The target is a Roadblock/LAMTOR2 domain-containing protein from an unclassified Aquimarina: MSEKTPLQLDKVLEDTGADAALLLDLEGNVISASHVDYEQNIAAMVQMIYAMGSDLSQDLKNGELEQLLVKASAGFFVVNKHGEDAIIVIFSKEVSKIGRCLKMINTL
The binder is a 72-residue minibinder, and its starting sequence is: MSPKMRKTLASFKKMIQNLPTDLLEIYVKHHKAKLAKLEKQGASEDAQMETRNKVKIGEKVLAKRKAEEANN

The site on the target is mostly helical. Its middle is greasy, with A44, M45, M48, I49, A51 and M52. Q40, N41 and Q47 add polar groups, D55 and D59 put acid at one end, and the D25 to N29 stretch supplies more acid, D25 and E27, at the other.

The starting binder covers this with two helices and the loop between them. Helix 1 brings S11, M15 and N18, the loop brings L19, and helix 2 brings L23, I26, Y27, H30, K34 and K37. K54, on helix 3, pairs with the target's E27.

Structures and outcomes alike are computed, not measured: each verdict reflects how well a structure prediction model rates that variant's interface. Each round mutates the incumbent, the best design so far.

## Round 1: position 18

The mutation is N to Y at position 18, near the end of helix 1. N18 packs on the target's Q40, and its backbone hydrogen-bonds to N41.

Predicted verdict on the change: stabilizing for binding. Y18 becomes part of the incumbent. It keeps the backbone bond, adds a hydrogen bond to Q40 and packs on both Q40 and N41. The likely reason is that a larger side chain with a hydroxyl covers this polar patch better.

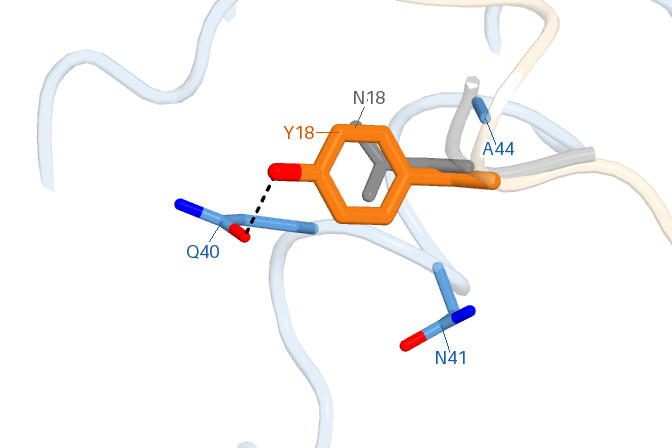
Close-up of N to Y at position 18, with the old side chain gray, the new one orange, and the target's Q40, N41 and A44 blue. Dashes in these pictures mark polar contacts in a single prediction; the text goes by what most predictions agree on, which may be fewer bonds.

## Round 2: position 27

Next is Y to V at position 27, on helix 2. Y27 hydrogen-bonds to the target's Q47 and packs on M48 and M52.

It would seem that Y to V at position 27 leaves affinity for the target much lower, as modelled. The incumbent stays. V27 still packs on both methionines but cannot bond to Q47, and Y18 loses its bonds to Q40 and N41. The loss of the hydroxyl and the ring probably matters.

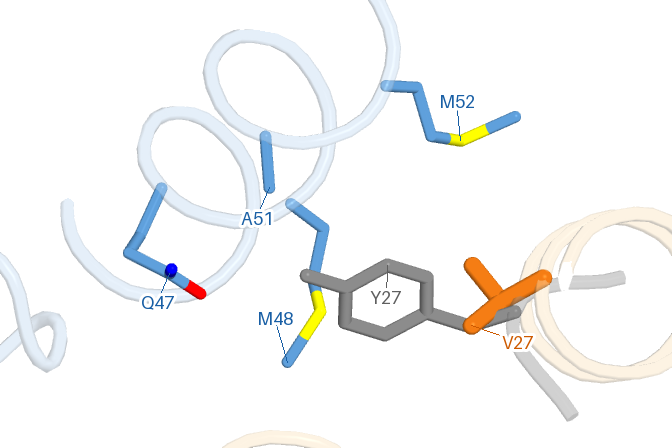
Close-up of Y to V at position 27, near the target's Q47, M48, A51 and M52.

## Round 3: positions 26, 27 and 30

Three mutations on helix 2 arrive together: I to F at position 26, Y to L at position 27 and H to Y at position 30. I26 packs on the target's M48, Y27 is as before, and H30 packs on M52 and D55 and hydrogen-bonds to D55.

Honestly, the triple mutant looks like a big step backward in the prediction, and the incumbent stays. F26 shifts to M52, L27 keeps only M48, and Y30 keeps its bond to D55 but not the packing there. L27 cannot replace the bond to Q47, which may be part of the cost, but the three effects can't be separated.

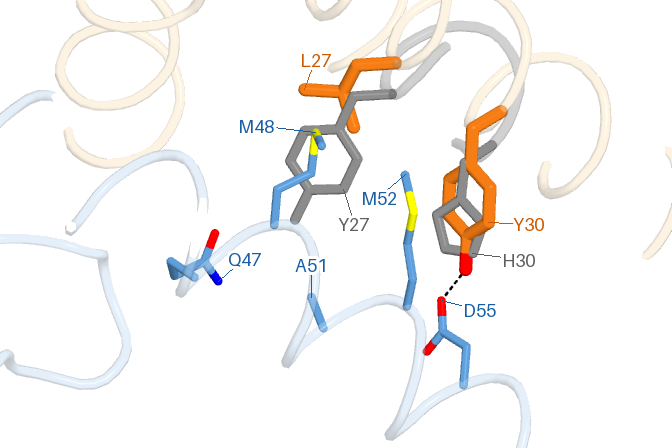
Close-up of Y to L at position 27 and H to Y at position 30, near the target's Q47, M48, A51, M52 and D55.

## Round 4: position 11

Here S becomes D at position 11, on helix 1. S11 packs on the target's E27.

S to D at position 11 renders the binder more potent at binding the target, by prediction, so D11 joins the incumbent. The contacts don't explain why: D11 simply packs on E27 as S11 did, and two acids side by side would ordinarily be expected to repel.

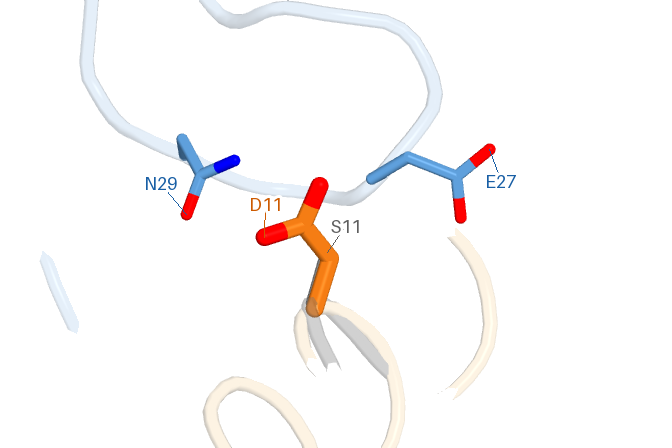
Close-up of S to D at position 11, near the target's E27 and N29.

## Round 5: position 27 again

This round tries Y to F at position 27, which removes only the hydroxyl. Y27 still bonds to the target's Q47 and packs on M48 and M52.

Engineered into the incumbent, the mutation is predicted to loosen binding to the target, and it is not kept. F27 packs on M48, M52 and also A51, but the bond to Q47 is gone. The extra greasy contact seemingly doesn't repay that loss.

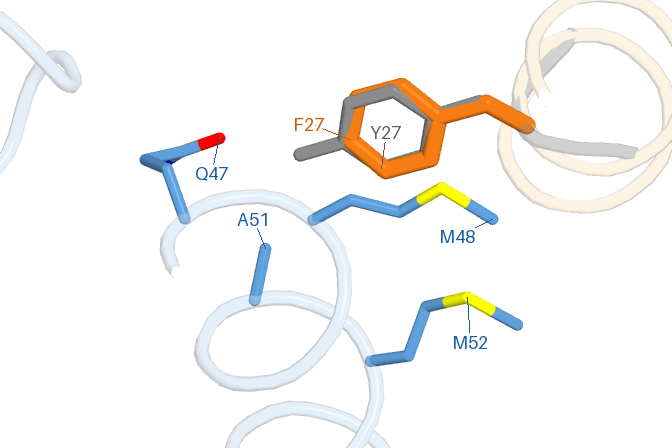
Close-up of Y to F at position 27, near the target's Q47, M48, A51 and M52.

## Round 6: positions 3, 11 and 27

Y to F at position 27 returns, now with P to A at position 3 and D to N at position 11. P3 has no steady contact with the target, while D11 packs on E27.

In silico, the trio should lower affinity for the target by a wide margin, and the incumbent stands. N11 gains a hydrogen bond to E27, yet Y18 loses its bond to Q40 and F27 again lacks the one to Q47. Phenylalanine at 27 was already unfavorable alone; how the rest of the drop divides is unknown.

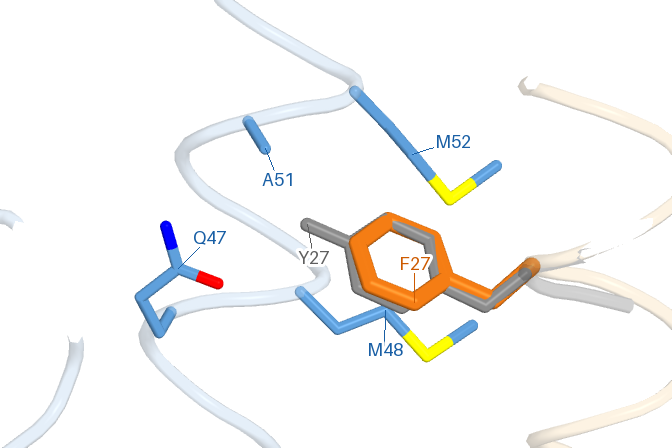
Close-up of Y to F at position 27, near the target's Q47, M48, A51 and M52.

## Round 7: positions 18, 19 and 37

The mutations are Y to D at position 18, L to N at position 19 and K to L at position 37. Y18 holds the target's Q40 and N41, L19 packs on A44, M45 and M48, and K37 forms a salt bridge with D59.

Predicted verdict: strongly destabilizing for binding. The incumbent stays, and the model no longer places the binder with confidence, so there are no new contacts to read. Putting polar N19 against greasy residues and removing K37's charge both plausibly hurt.

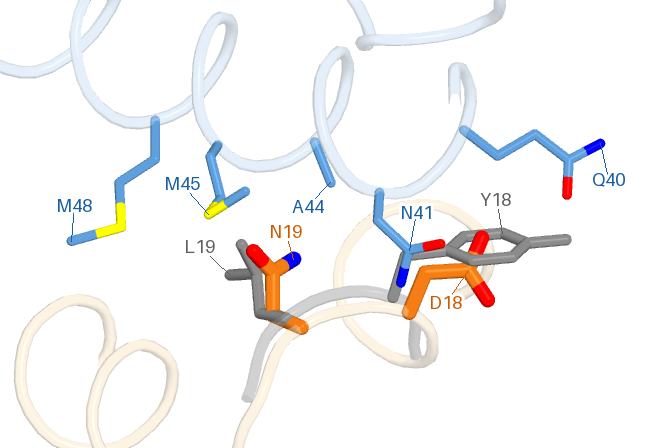
Y to D at position 18 and L to N at position 19, laid onto the earlier design's pose near the target's Q40, N41, A44, M45 and M48.

## Round 8: positions 11, 23 and 65

Now D to K at position 11, L to W at position 23 and R to Q at position 65 come together. D11 packs on the target's E27, L23 packs on M45 and M48, and R65, on helix 3, has no steady target contact.

It would seem that the trio leaves predicted affinity for the target higher, and all three mutations enter the incumbent. K11 forms a salt bridge with E27, and its backbone bonds to N29. W23 reaches I49 as well as the methionines. Opposite charge and a larger greasy surface are likely contributors, though neither is tested alone. Y27's bond to Q47 drops out of this model.

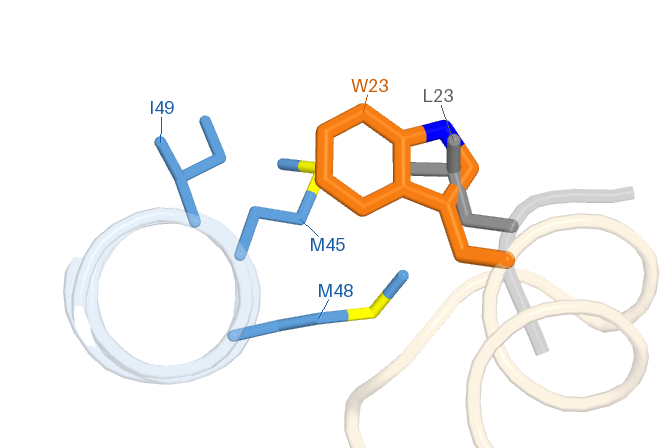
Close-up of L to W at position 23, near the target's M45, M48 and I49.

## Round 9: positions 15, 18 and 19

The set is M to N at position 15, Y to L at position 18 and L to V at position 19. M15 packs on the target's E27, G28 and A44; Y18 and L19 hold their usual neighbors.

Honestly, this triple mutant looks like a large step backward, as computed, and it is dropped. N15 bonds to E27's backbone, and V19 touches the same three residues as L19. L18 packs on Q40 and A44 but has no side-chain bond to Q40, a plausible part of the loss.

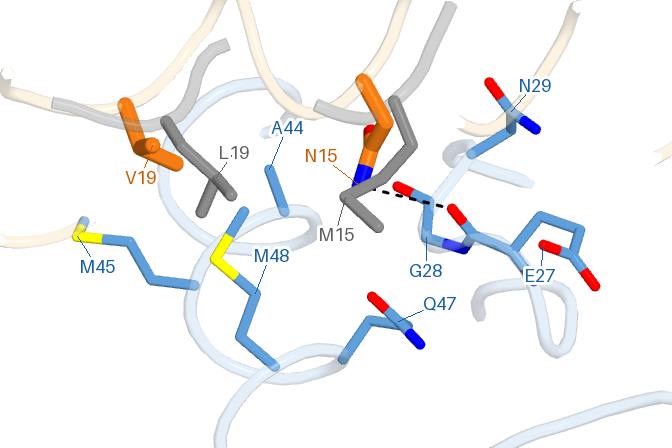
Close-up of M to N at position 15 and L to V at position 19, near the target's E27, G28, N29, A44, M45, Q47 and M48.

## Round 10: positions 11, 23 and 27

K to D at position 11 and W to L at position 23 restore earlier residues, and Y to F at position 27 joins them. K11 pairs with the target's E27, W23 packs on M45, M48 and I49, and Y27 packs on M48 and M52.

The three together render the binder far less potent at binding the target, the model predicts. The incumbent stays. D11 loses the salt bridge and L23 loses I49, while F27 adds A51. Lost charge pairing and lost greasy surface fit the result, without showing which weighs more.

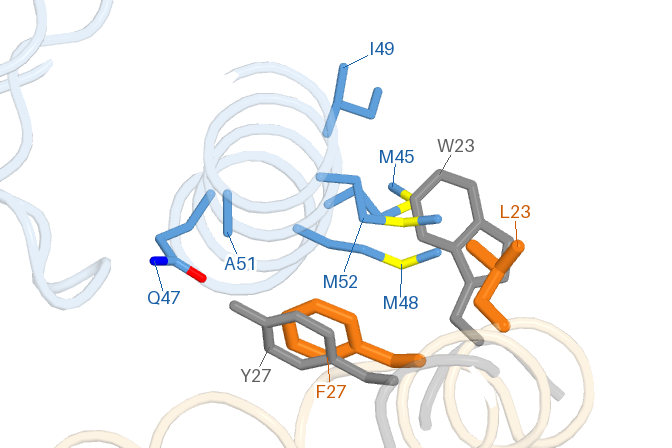
Close-up of W to L at position 23 and Y to F at position 27, near the target's M45, Q47, M48, I49, A51 and M52.

## Round 11: position 18 alone

Y to L at position 18 is now tested by itself. Y18 hydrogen-bonds to the target's Q40 and packs on it, and its backbone bonds to N41.

Engineered into the incumbent, this single mutation is predicted to loosen binding to the target severely, so Y18 remains. L18 keeps the packing and the backbone bond but loses the side-chain bond to Q40. A greasy side chain probably can't satisfy this polar spot.

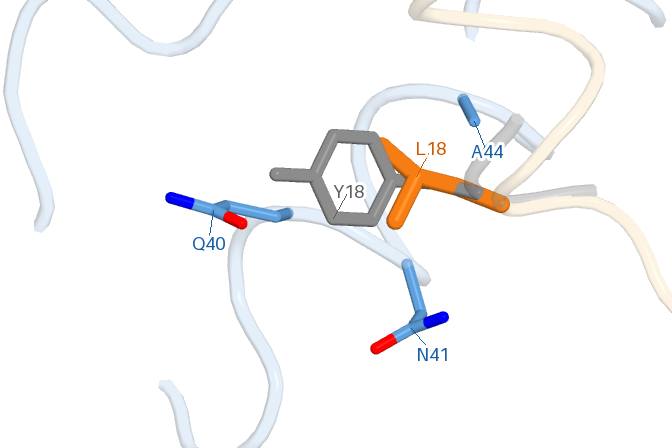
Close-up of Y to L at position 18, near the target's Q40, N41 and A44.

## Round 12: positions 11, 18 and 23

K to H at position 11, Y to F at position 18 and W to R at position 23 are combined. The old residues pair with the target's E27, bond to Q40, and pack on M45, M48 and I49, respectively.

In silico, the combination should lower affinity for the target greatly, and the incumbent is unchanged. H11 only packs on E27, F18 lacks the bond to Q40, and R23 no longer reaches I49. A charged side chain is probably a poor fit among greasy residues, but the blame is shared.

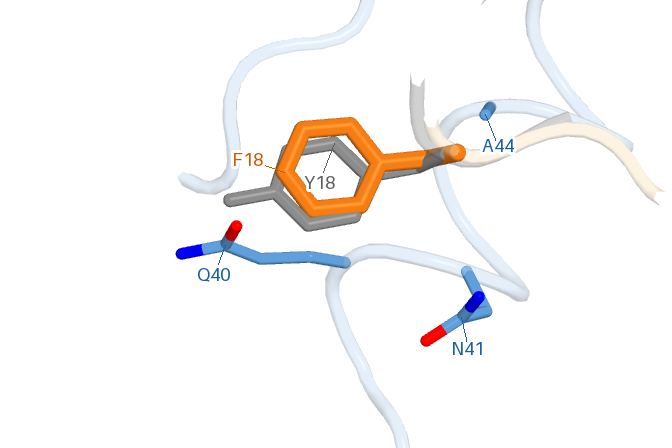
Close-up of Y to F at position 18, near the target's Q40, N41 and A44.

## Round 13: positions 8, 19 and 34

The mutations are T to S at position 8, L to T at position 19 and K to R at position 34. T8 only grazes the target's E27, L19 packs on A44, M45 and M48, and K34 packs on D55 and forms a salt bridge with it.

Predicted verdict: strongly destabilizing for binding, so nothing is carried forward. S8 gains a hydrogen bond to E27 and R34 keeps its salt bridge, but T19 touches only M48. The smaller, more polar side chain at 19 is a reasonable suspect.

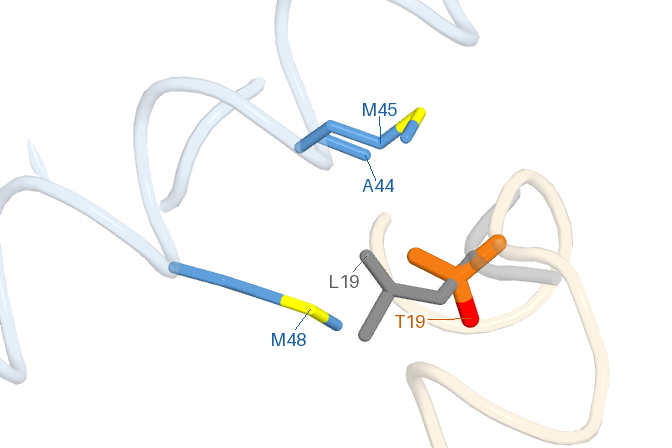
Close-up of L to T at position 19, near the target's A44, M45 and M48.

## Round 14: position 64

K to E at position 64 changes a helix 3 residue with no steady target contact.

It would seem that the mutation leaves predicted affinity for the target about where it was. The incumbent keeps K64. E64 doesn't touch the target either, which fits the result, and a few small packing gains at T8, Y18 and K37 don't shift the prediction.

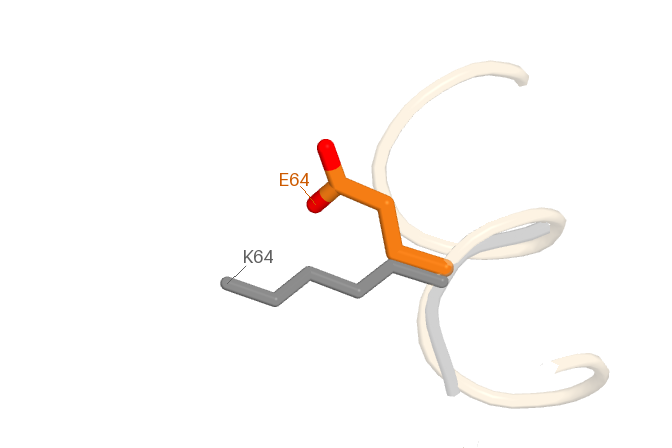
Close-up of K to E at position 64, with no target residue close enough to be drawn.

## Round 15: positions 18, 19 and 20

Three neighbors change: Y to F at position 18, L to F at position 19 and P to Y at position 20. Y18 bonds to the target's Q40, L19 packs on A44, M45 and M48, and P20, in the loop, packs on M45.

Honestly, the triple mutant looks like a large step backward in the prediction, and the incumbent stays. The binder can't be placed reliably, so its contacts can't be read. Crowding from the bulkier residues at 19 and 20 is one possible reason.

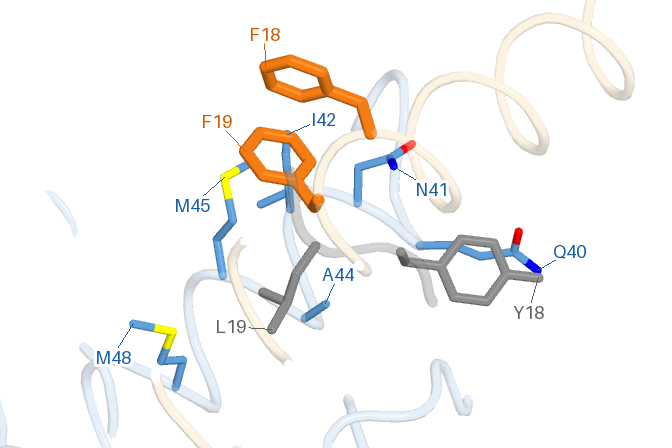
Y to F at position 18 and L to F at position 19, laid onto the earlier design's pose near the target's Q40, N41, I42, A44, M45 and M48.

## Round 16: positions 8, 12 and 14

On helix 1, T to H at position 8, F to Y at position 12 and K to H at position 14 are made together. T8 grazes the target's E27, K14 grazes N29, and F12 has no steady contact.

The trio renders the binder more potent at binding the target, according to the model, and becomes part of the incumbent. H8 now packs on E27 and hydrogen-bonds to it, while Y12 and H14 make only marginal contact. A polar partner for E27 may explain the gain, but no single mutation is isolated.

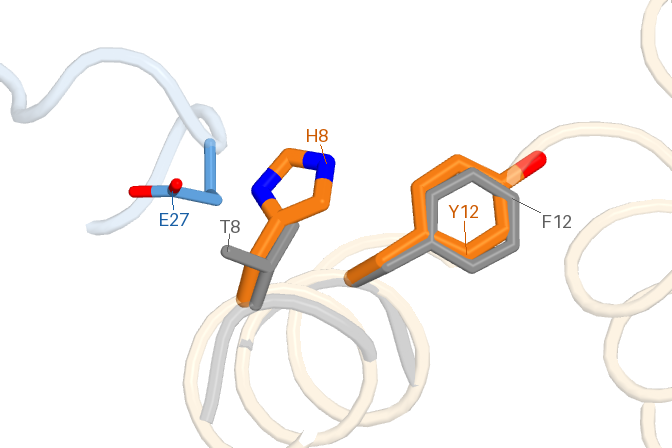
Close-up of T to H at position 8 and F to Y at position 12, near the target's E27.

## Round 17: position 18 once more

Y to S at position 18 keeps a hydroxyl but removes the ring. Y18 bonds to the target's Q40 and packs on Q40 and N41.

Engineered into the incumbent, the mutation is predicted to loosen binding to the target by a large margin, and it is rejected. S18 still packs on Q40 and keeps the backbone bond to N41, but the rest is gone. Serine is probably too small to fill the space.

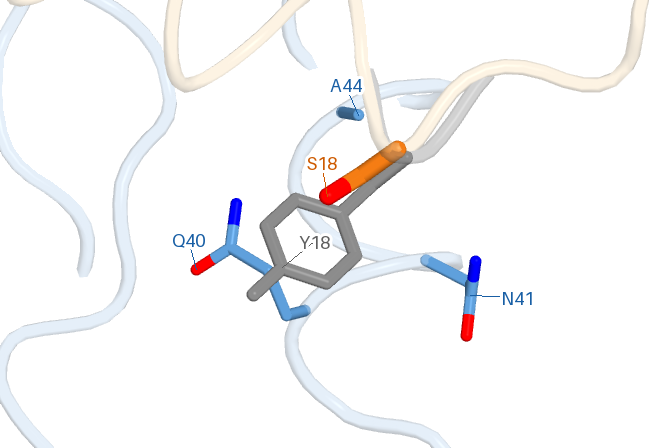
Close-up of Y to S at position 18, near the target's Q40, N41 and A44.

## Round 18: positions 11, 20 and 23

K to S at position 11, P to T at position 20 and W to L at position 23 are grouped. K11 now forms salt bridges with both D25 and E27 of the target, P20 packs on M45, and W23 packs on M45, M48 and I49.

In silico, the group should lower affinity for the target sharply, and the incumbent holds. S11 only packs on E27, T20 has no steady contact, and L23 loses I49. Losing the positive charge beside two acids likely contributes, in a share that can't be assigned.

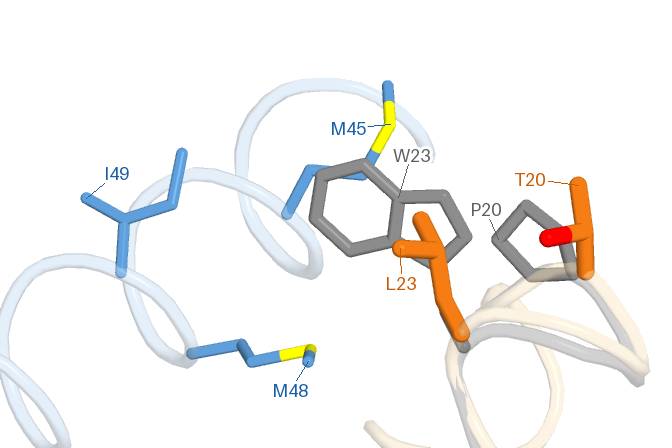
Close-up of P to T at position 20 and W to L at position 23, near the target's M45, M48 and I49.

## Round 19: positions 15, 19 and 26

The mutations are M to E at position 15, L to F at position 19 and I to F at position 26. M15 packs on the target's E27, G28 and A44, L19 on A44, M45 and M48, and I26 on M48.

Predicted verdict: strongly destabilizing for binding. The incumbent survives, and the variant has no dependable placement. An acid at 15, close to E27, would be expected to repel, though the two phenylalanines may matter as much.

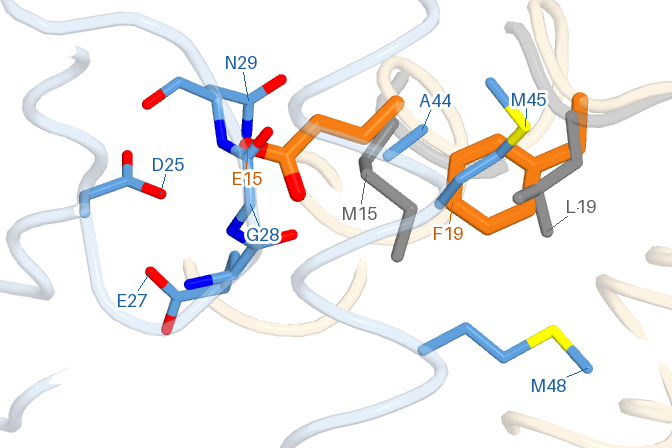
M to E at position 15 and L to F at position 19, laid onto the earlier design's pose near the target's D25, E27, G28, N29, A44, M45 and M48.

## The design that stands

The last incumbent is the best overall, with a large predicted gain over the start. It carries T8H, S11K, F12Y, K14H, N18Y, L23W and R65Q: MSPKMRKHLAKYKHMIQYLPTDWLEIYVKHHKAKLAKLEKQGASEDAQMETRNKVKIGEKVLAKQKAEEANN

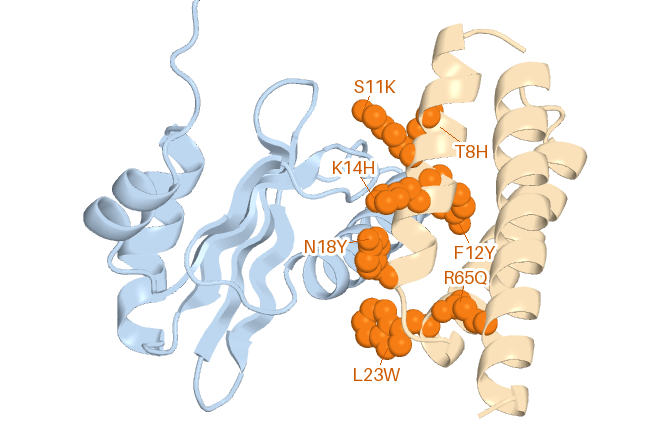
The whole final complex, with the target pale blue, the binder pale orange, and the side chains that differ from the start shown as orange spheres.

## What this target wants

The predictions favor tyrosine at two positions. At 18, beside Q40 and N41, asparagine, leucine and serine each do worse in direct comparison, so both the ring and the hydroxyl seem to count. At 27, phenylalanine and valine each lose alone, although the bond to Q47 comes and goes between models.

Over the greasy center, they favor L19, P20, W23 and I26. Every replacement tried at 19 (asparagine, valine, threonine, phenylalanine) sits in a losing group, so leucine looks best but is never tested alone. Tryptophan at 23 arrives in a winning group, and leucine and arginine there appear in losing ones. M15 also looks worth keeping, with asparagine and glutamate both in losing sets.

Toward the acids, lysine at 11 and histidine at 8 face E27, while H30, K34 and K37 face D55 and D59. Charge is a useful guide here but not a full account, since D11 beat S11 by itself.

What to avoid, then, is polar or charged side chains against M45 and M48, loss of the tyrosine hydroxyls, and, more tentatively, extra bulk at 19, 20 and 26.